A binder for this site on the excisionase from Pseudoalteromonas had to satisfy two kinds of surface at once. A lysine- and arginine-rich loop offered positive charge and exposed backbone, while the neighbouring helices mixed acidic and basic side chains with small nonpolar patches.

The target sequence was: MTNASPSVFLEWIPQAVYIQNYLEKKETIDERIKKHHWIKGIHYNVPKGSKTRWINIMEVNKWAAGQVIQAYQVAS

The starting antibody Fv was: VH: QVQLQESGAGLVKPSETLSLTCGVAGGSISDNWWSWIRQPPGKGLEWIGEIDDDGTTNYNPSLKSRVTISVDTSKSQFSLKLSSVTAADTAVYYCARELEVLGEIGAFEYWGQGTLVTVSS VL: DIQMTQSPSILSASVGDRVTITCRASQSIYYYLAWYQQKPGKAPTLVIYDAKKLQSGVPSRFSGTESGTEFTLTISSLQPDDFATYYCQQFLTDSLTFGQGTKLEIK

Predicted complex (target, then binder):
Amino acid sequence: MTNASPSVFLEWIPQAVYIQNYLEKKETIDERIKKHHWIKGIHYNVPKGSKTRWINIMEVNKWAAGQVIQAYQVAS
Amino acid sequence: QVQLQESGAGLVKPSETLSLTCGVAGGSISDNWWSWIRQPPGKGLEWIGEIDDDGTTNYNPSLKSRVTISVDTSKSQFSLKLSSVTAADTAVYYCARELEVLGEIGAFEYWGQGTLVTVSS
Amino acid sequence: DIQMTQSPSILSASVGDRVTITCRASQSIYYYLAWYQQKPGKAPTLVIYDAKKLQSGVPSRFSGTESGTEFTLTISSLQPDDFATYYCQQFLTDSLTFGQGTKLEIK
């Protein structure tokens, strides 16, 4: 017996939405990527069929809190 | 440096199909988006449509019912077919590669020299 | 579709002038805007992408601005090579659209 309401959990959002909602600047995000502070496949991705970046909110929150990146060690 | 070259018939009869091919040299067709753009003589630019290396397409809604774009990655080519042409389809046709910067794609980085296609009886 | 409206249609100027061309989007396109230069009988060439970033090989006298839905292309000191037609183009949506063009001609 549970009364849990359904909830929508957005882990990946389009970069334009992230910029607007989090009051970020595109230039700042570009610099983080250039300096490898944000990593493709972890903090952002450009999925097949997409022309824009998607932002991983959970990984960005970990990065903002100073947590060590743990999930990018293996790609094939 | 990437080079694009349009080829195909320069004269097409009304109601027939305009068919062009863009050859890509000096770079890979993979992991990119490729577009067709046209310009009627003395007029502005009109985007026709685009394709990526996996064959995903987006078309200008005003032309969508008549447009087919395809890609052949083994030949480093992509093509345009525009059916049921009229005099209004007379234009210089360009192929172009979309720019990729830090994982984002857009804007047209490289353009072919353009080829005039005339629709006339 | 997002409409891109350029002004002016024709701009007459002299070498050394500072010139500004304006492009307005019918709705928000964020930074998804490019500027192209086209000389007669030639394909367009990319000047500015992401509203403000210079394409490789473009002289630093070219610059772009973004304010809301209004975008500008500025040439700080016009050179003979800069007389051309300029187009803006949005690439936010999967239906790309160009402005109608601005012809920059010698006074």

All structures here were computed, and every verdict on binding was a prediction from scoring a modelled interface, not a measurement. Numbering runs sequentially along each chain, without an antibody scheme. Binder residues carry VH or VL, and residues without a chain label belong to the target.

In the starting model, VH Asp31, VH Asp53 and VH Asp54 formed salt bridges with Lys48, while VH Glu50 and VH Glu98 paired with Lys51. CDR-H3 reached both loop and helix, and VL mostly faced the helices. Each candidate was built on and compared with the baseline, meaning the best design up to that point.

VH Glu104Trp/VL Asp50Trp gave weaker predicted binding. Both acids had formed salt bridges with Lys26, and VH Glu104, in CDR-H3, had also hydrogen-bonded to Thr52 and rested against Arg53. The candidate could not be placed reliably on the target, so lost charge pairing and excess bulk were only plausible explanations.

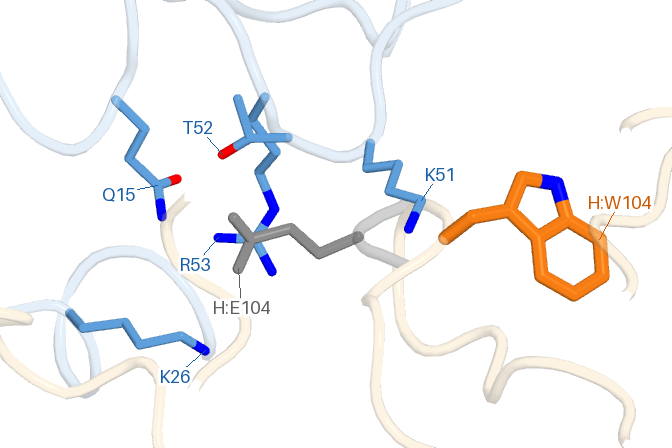
VH Glu104Trp is overlaid on the earlier pose near target Lys26, Thr52 and Arg53, with the old side chain gray, the new one orange and target residues blue. Only one of the repeated predictions is pictured each time, with dashes for its possible hydrogen bonds; only those that persist from model to model count as bonds in the text.

VH Leu102Asp/VL Tyr32Gln was inferior by the score. The CDR-H3 leucine had lain against Asp30 and Lys34, while the CDR-L1 tyrosine had touched Ala16 and hydrogen-bonded to Thr52. No dependable pose emerged. A carboxylate beside Asp30 may have been repelled, although losing the aromatic ring could have mattered as much.

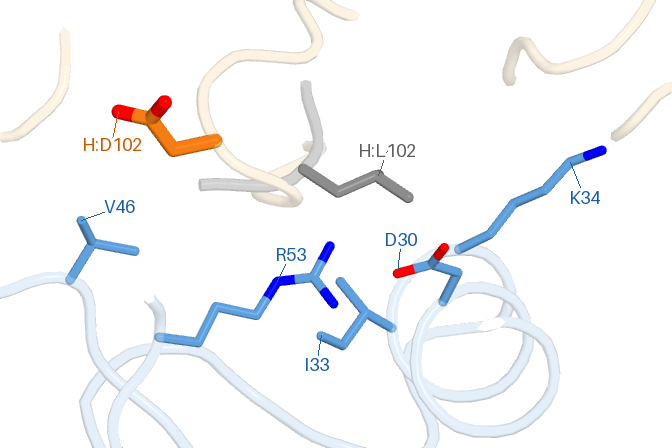
VH Leu102Asp is shown with target Asp30, Ile33, Lys34 and Arg53.

VH Asp54Gln, in CDR-H2, was predicted to be harmless but was not kept. Glutamine still leaned on Lys48 without forming a salt bridge, and the bridge from VH Asp53 also disappeared. Apparently this lysine did not need its whole cluster of acidic partners.

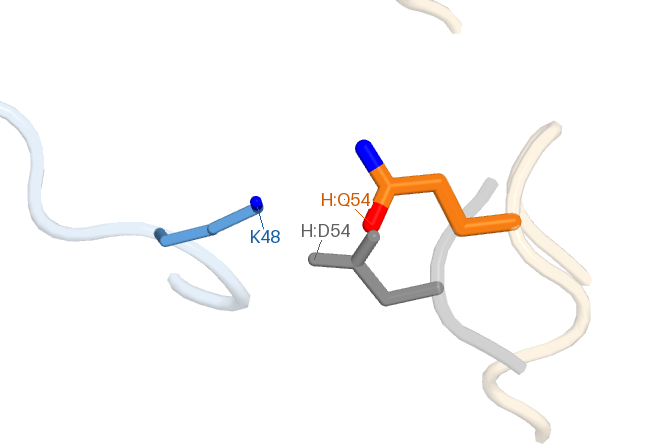
VH Asp54Gln appears beside target Lys48.

VH Leu102Phe/VL Lys53Met scored about level with the baseline, which stayed in place. Phenylalanine preserved the leucine's contacts, including its backbone hydrogen bond to Arg53, and also reached Ile33. In CDR-L2, methionine traded a salt bridge with Asp30 for packing against Glu27. Elsewhere, hydrogen bonds to Arg53 appeared and salt bridges to Lys48 were lost, so gains and losses may have cancelled.

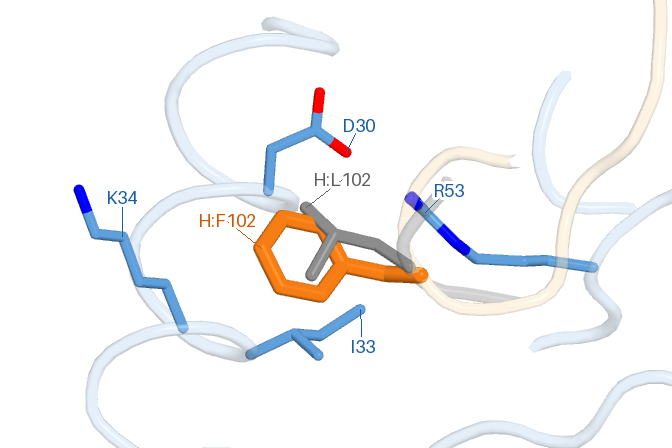
VH Leu102Phe is drawn among target Asp30, Ile33, Lys34 and Arg53.

With VH Glu104Asp alone, predicted binding was weaker. The charge was unchanged, but the side chain was one methylene shorter. Although the new pose was uncertain, the result suggested that glutamate's reach toward Lys26, Thr52 and Arg53 mattered, and that negative charge was not enough.

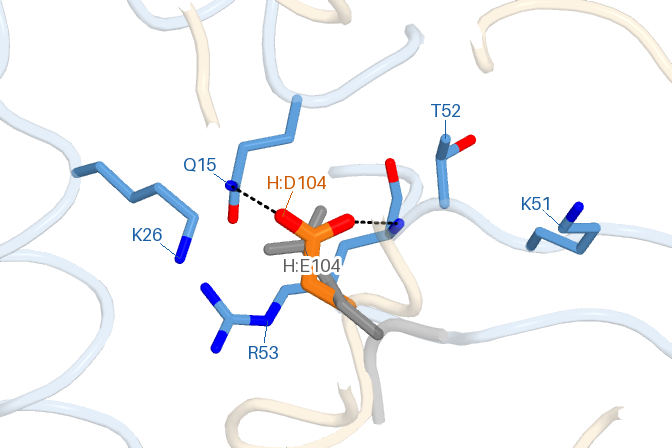
VH Glu104Asp is shown near target Lys26, Thr52 and Arg53.

VH Asp54Glu left predicted binding essentially unchanged and was not adopted. The longer acid retained both the packing and the salt bridge with Lys48, whose flexible side chain could presumably accommodate either length.

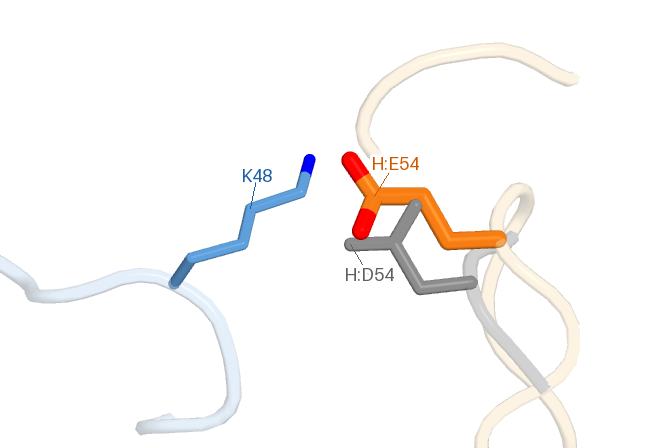
VH Asp54Glu is pictured with target Lys48.

VH Leu102Arg/VH Ile105Val was predicted to be harmful. Arginine put positive charge where leucine had sat near Lys34 and Arg53, and valine shortened a CDR-H3 side chain that had rested on Lys51. Repulsion was a reasonable suspect, but the model was too uncertain to show it, and the replacements were not separated.

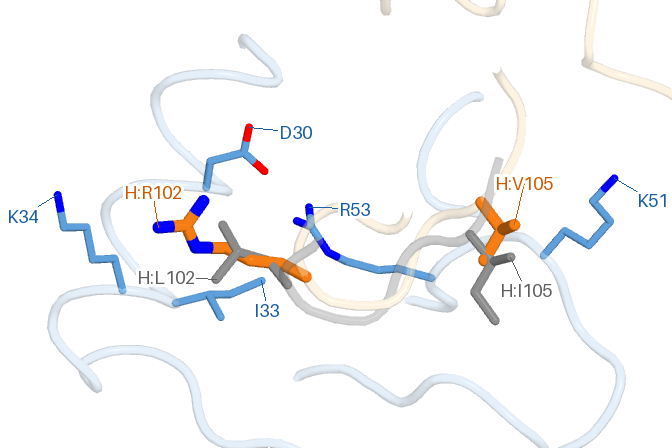
VH Leu102Arg/VH Ile105Val appears with target Asp30, Lys34, Lys51 and Arg53.

VH Glu98Ala was neutral by the score and was not carried forward. This CDR-H3 position lost its salt bridge to Lys51, and alanine made no lasting contact, while several polar contacts elsewhere shifted. VH Glu50 still paired with Lys51, which may explain why the loss was tolerated.

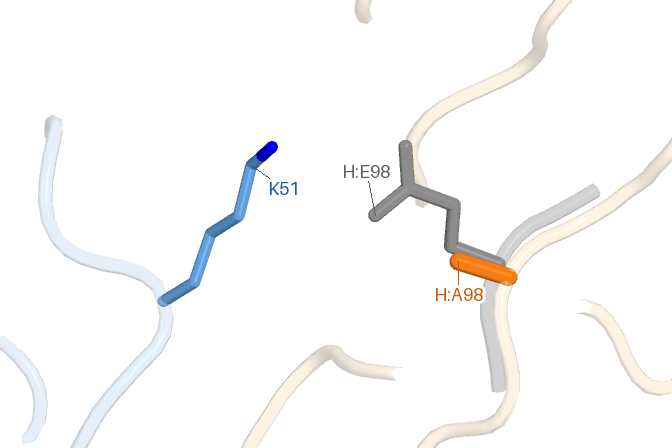
VH Glu98Ala is shown beside target Lys51.

VH Glu104Asp/VL Tyr32Phe scored as inferior to the baseline. Both original residues had hydrogen-bonded to Thr52; one was now shorter and the other lacked its hydroxyl. The complex could not be modelled with confidence. Since the aspartate had been unfavorable alone, this candidate said little about phenylalanine.

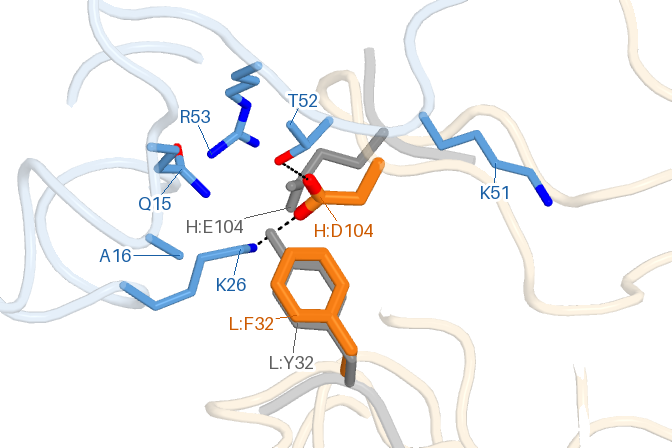
VH Glu104Asp/VL Tyr32Phe is drawn with target Ala16, Lys26, Thr52 and Arg53.

Predicted binding weakened with VH Trp33Asp/VH Asp52Gln. The CDR-H1 tryptophan had covered Gly49 and Lys51, whereas the CDR-H2 aspartate had made no persistent contact. A small acid could hardly replace a broad ring lying against the loop, making that the likelier cause, though there was no trustworthy pose to check.

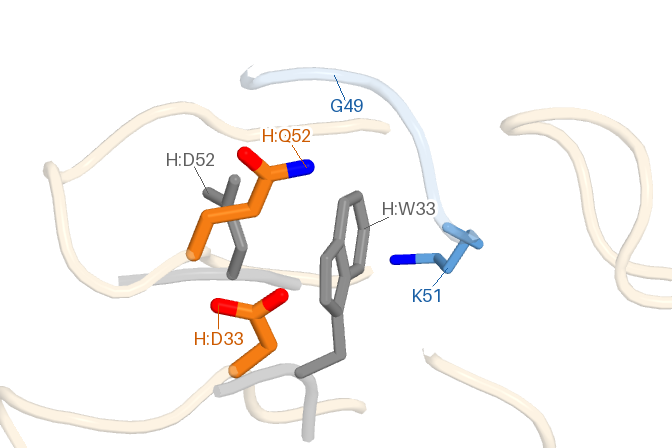
VH Trp33Asp/VH Asp52Gln appears near target Gly49 and Lys51.

VL Tyr30Gln gave stronger predicted binding and became the baseline. In CDR-L1, tyrosine had touched Ala16 and hydrogen-bonded to Gln20. Glutamine stayed against Ala16 and bonded to its backbone instead, while VH Glu50 gained packing against Lys51. The slimmer, flexible amide may have fitted this helix surface more easily than the ring.

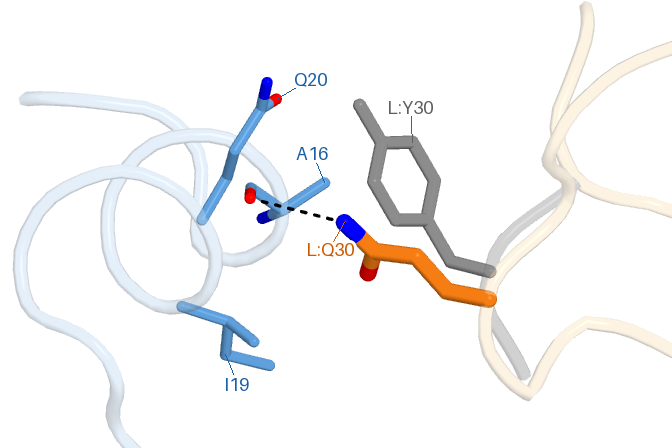
VL Tyr30Gln is shown with target Ala16, Ile19 and Gln20.

On that baseline, VH Glu104Ser/VL Asp50Glu was predicted to be harmful. VH Glu104 had been hydrogen-bonding to Gln15 and Thr52 and touching Arg53, while VL Asp50, in CDR-L2, paired with Lys26. The new contacts could not be established. Serine probably fell short, as aspartate seemed to, but the lengthened VL acid may have contributed.

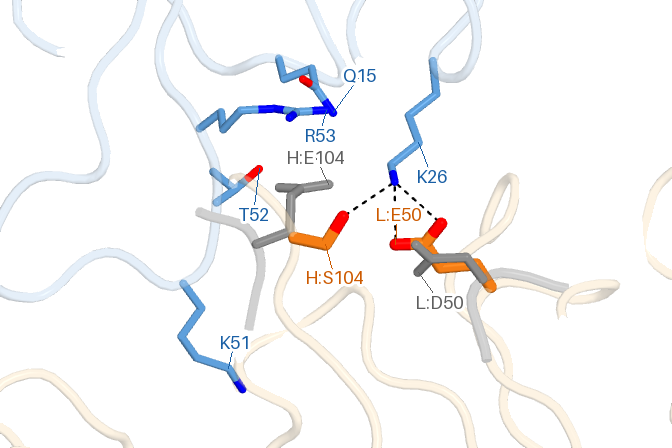
VH Glu104Ser/VL Asp50Glu is pictured with target Gln15, Lys26, Thr52 and Arg53.

VH Gly103Lys/VL Tyr31Arg made predicted binding much weaker. The CDR-H3 glycine had just brushed Val46, Lys51, Thr52 and Arg53, and the CDR-L1 tyrosine had bonded to Gln15 and lain against Lys26. Both replacements brought long cations toward basic target residues. Repulsion or crowding seemed likely, although no reliable pose was found.

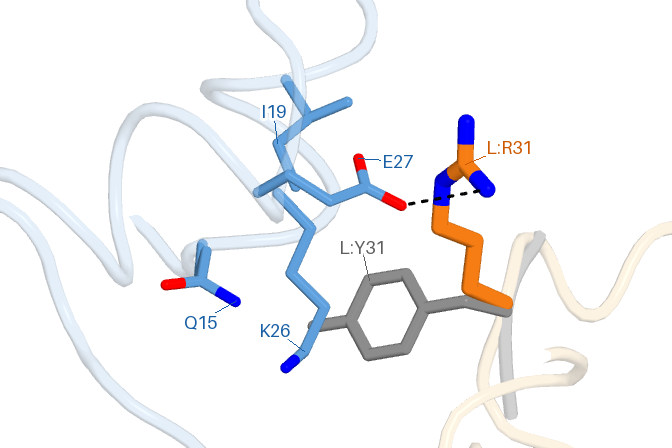
VL Tyr31Arg appears among target Gln15, Ile19, Lys26 and Glu27.

VH Asp54Tyr/VH Leu102Met was inferior by the score. Tyrosine touched Lys48 without the former salt bridge, and methionine reproduced the leucine's contacts with Asp30, Lys34 and Arg53. The contacts did not really explain the decline, because VH Asp54Gln had given up the same bridge without penalty.

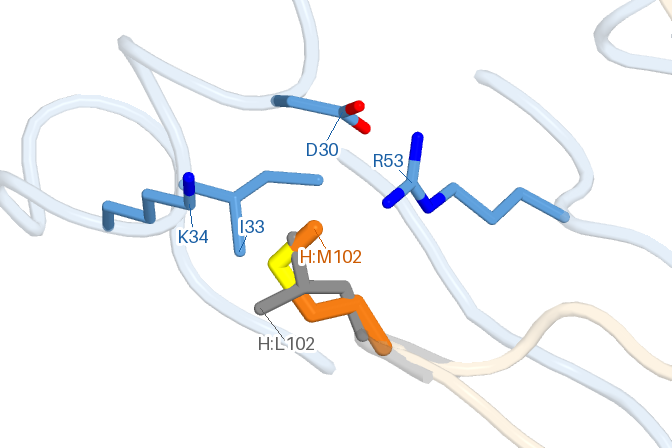
VH Leu102Met is shown with target Asp30, Ile33, Lys34 and Arg53.

VH Asp54Glu/VH Ile105Ala was predicted to be helpful, and both replacements joined VL Tyr30Gln in the baseline. Glutamate touched Lys48 but formed no salt bridge. Alanine gave up the isoleucine's packing against Lys51 while preserving the hydrogen bond between their backbones.

Elsewhere, VH Thr56 met Gly49, VL Gln30 moved from Ala16 to Ile19, and VL Tyr31 lost its bond to Gln15 while gaining contact with Glu27. The smaller alanine may have let the interface settle differently. The earlier neutral result for VH Asp54Glu fitted that reading, but alanine was never tested alone.

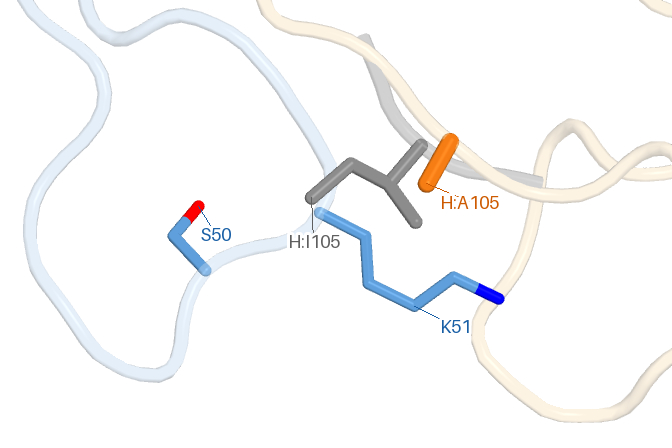
VH Ile105Ala is drawn beside target Ser50 and Lys51.

VH Gly106Pro/VL Asp50Arg was far inferior by the score. The aspartate had paired with Lys26, despite lying near Asp30, and arginine reversed its charge. Proline restricted the CDR-H3 backbone where glycine had only grazed Lys51. Either could have disrupted the fit, and the uncertain model could not distinguish them.

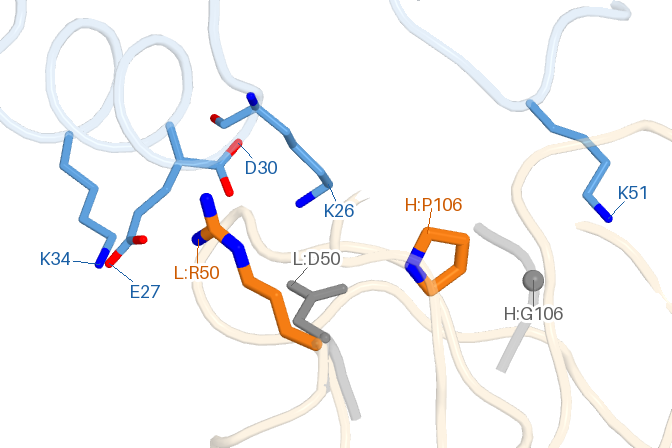
VH Gly106Pro/VL Asp50Arg is overlaid on the earlier pose near target Lys26, Glu27, Asp30 and Lys51.

VH Glu54Asp/VL Leu96Ala was predicted to be harmless, and the baseline stood. Either acid rested against Lys48, and the CDR-L3 leucine had made only glancing contact with Lys51, which alanine lost. Neither change appeared to disturb anything important.

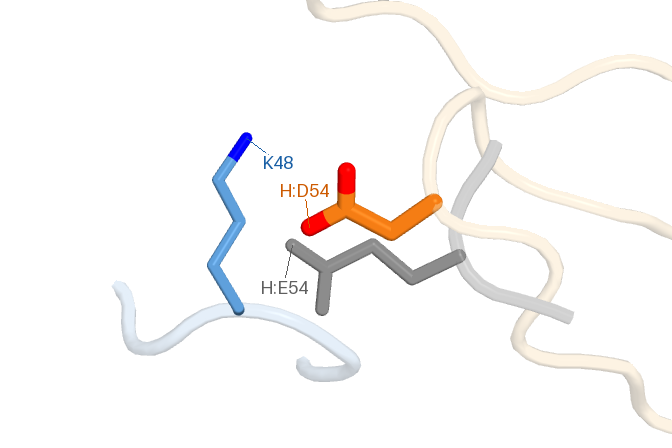
VH Glu54Asp is shown next to target Lys48.

VH Asp52Gln/VL Tyr31Gly gave much stronger predicted binding and became the baseline. Where aspartate had scarcely reached Gly49, glutamine hydrogen-bonded to its backbone. Glycine surrendered the tyrosine's packing against Lys26 and Glu27, keeping only a faint touch on Lys26, and VL Gln30 regained its packing and backbone bond with Ala16. Meanwhile, VH Glu54 left Lys48 and VH Glu104 lost a salt bridge to Lys26.

An amide can donate a hydrogen bond to a backbone carbonyl, which a carboxylate cannot, and removing the ring may have let CDR-L1 sit better against the helix. Neither replacement could be credited separately. The same glutamine had appeared in an inferior candidate alongside VH Trp33Asp, a reminder that a poor pair does not condemn both its members.

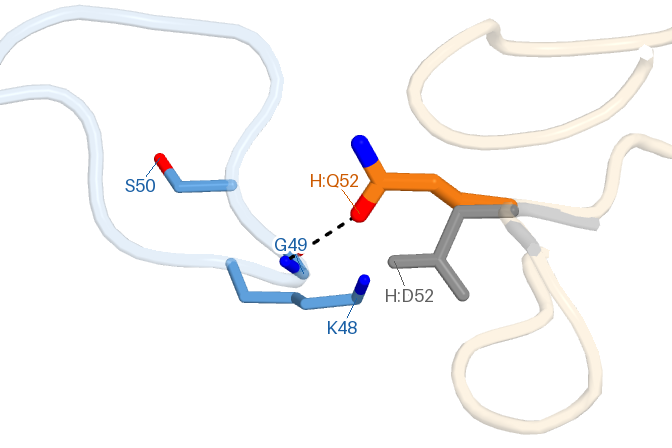
VH Asp52Gln is pictured with target Lys48, Gly49 and Ser50.

That candidate was the best overall, carrying VH Asp52Gln/Asp54Glu/Ile105Ala and VL Tyr30Gln/Tyr31Gly. Its predicted binding was much stronger than the starting design's, although confidence in the modelled interface was only moderate.

Its sequence was: VH: QVQLQESGAGLVKPSETLSLTCGVAGGSISDNWWSWIRQPPGKGLEWIGEIQDEGTTNYNPSLKSRVTISVDTSKSQFSLKLSSVTAADTAVYYCARELEVLGEAGAFEYWGQGTLVTVSS VL: DIQMTQSPSILSASVGDRVTITCRASQSIQGYLAWYQQKPGKAPTLVIYDAKKLQSGVPSRFSGTESGTEFTLTISSLQPDDFATYYCQQFLTDSLTFGQGTKLEIK

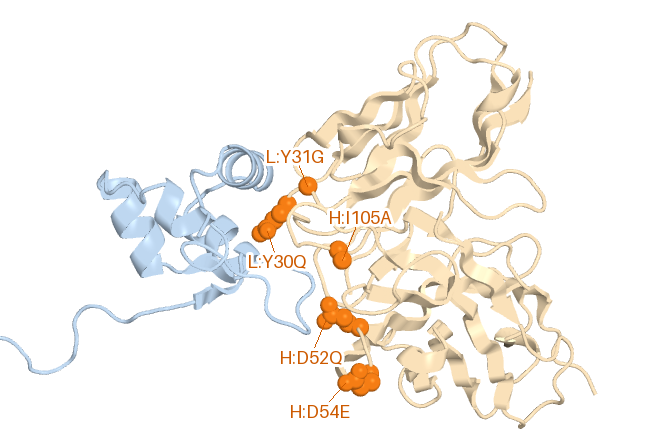
The whole final complex shows the target in pale blue and the binder in pale orange, with side chains that differ from the start as orange spheres.

Along the target's basic loop, the predictions favored acidic partners combined with backbone hydrogen bonds. VH Trp33 supplied a broad ring across Gly49, Ser50 and Lys51, with VH Glu50 pairing with Lys51 and VH Asp31 and VH Asp53 with Lys48. The best design also had an amide at VH 52 reaching the Gly49 backbone, and a small residue at VH 105 retaining the backbone bond to Lys51. Individual acids at VH 54 and VH 98 appeared dispensable, whereas every candidate that replaced the long acid at VH 104, beside Thr52 and Arg53, scored worse.

Against the helices, the predictions favored leucine at VH 102, with phenylalanine tolerated in one pairing, and glutamine at VL 30 beside Ala16. The best design combined these with glycine at VL 31, the original tyrosine at VL 32 and aspartate at VL 50 facing Lys26. The clearest thing to avoid was shortening VH Glu104. On the less direct evidence of paired replacements, the predictions also argued against removing VH Trp33, putting a charge at VH 102, introducing cations near Lys26, and giving the glycines at VH 103 and VH 106 bulky or rigid substitutes.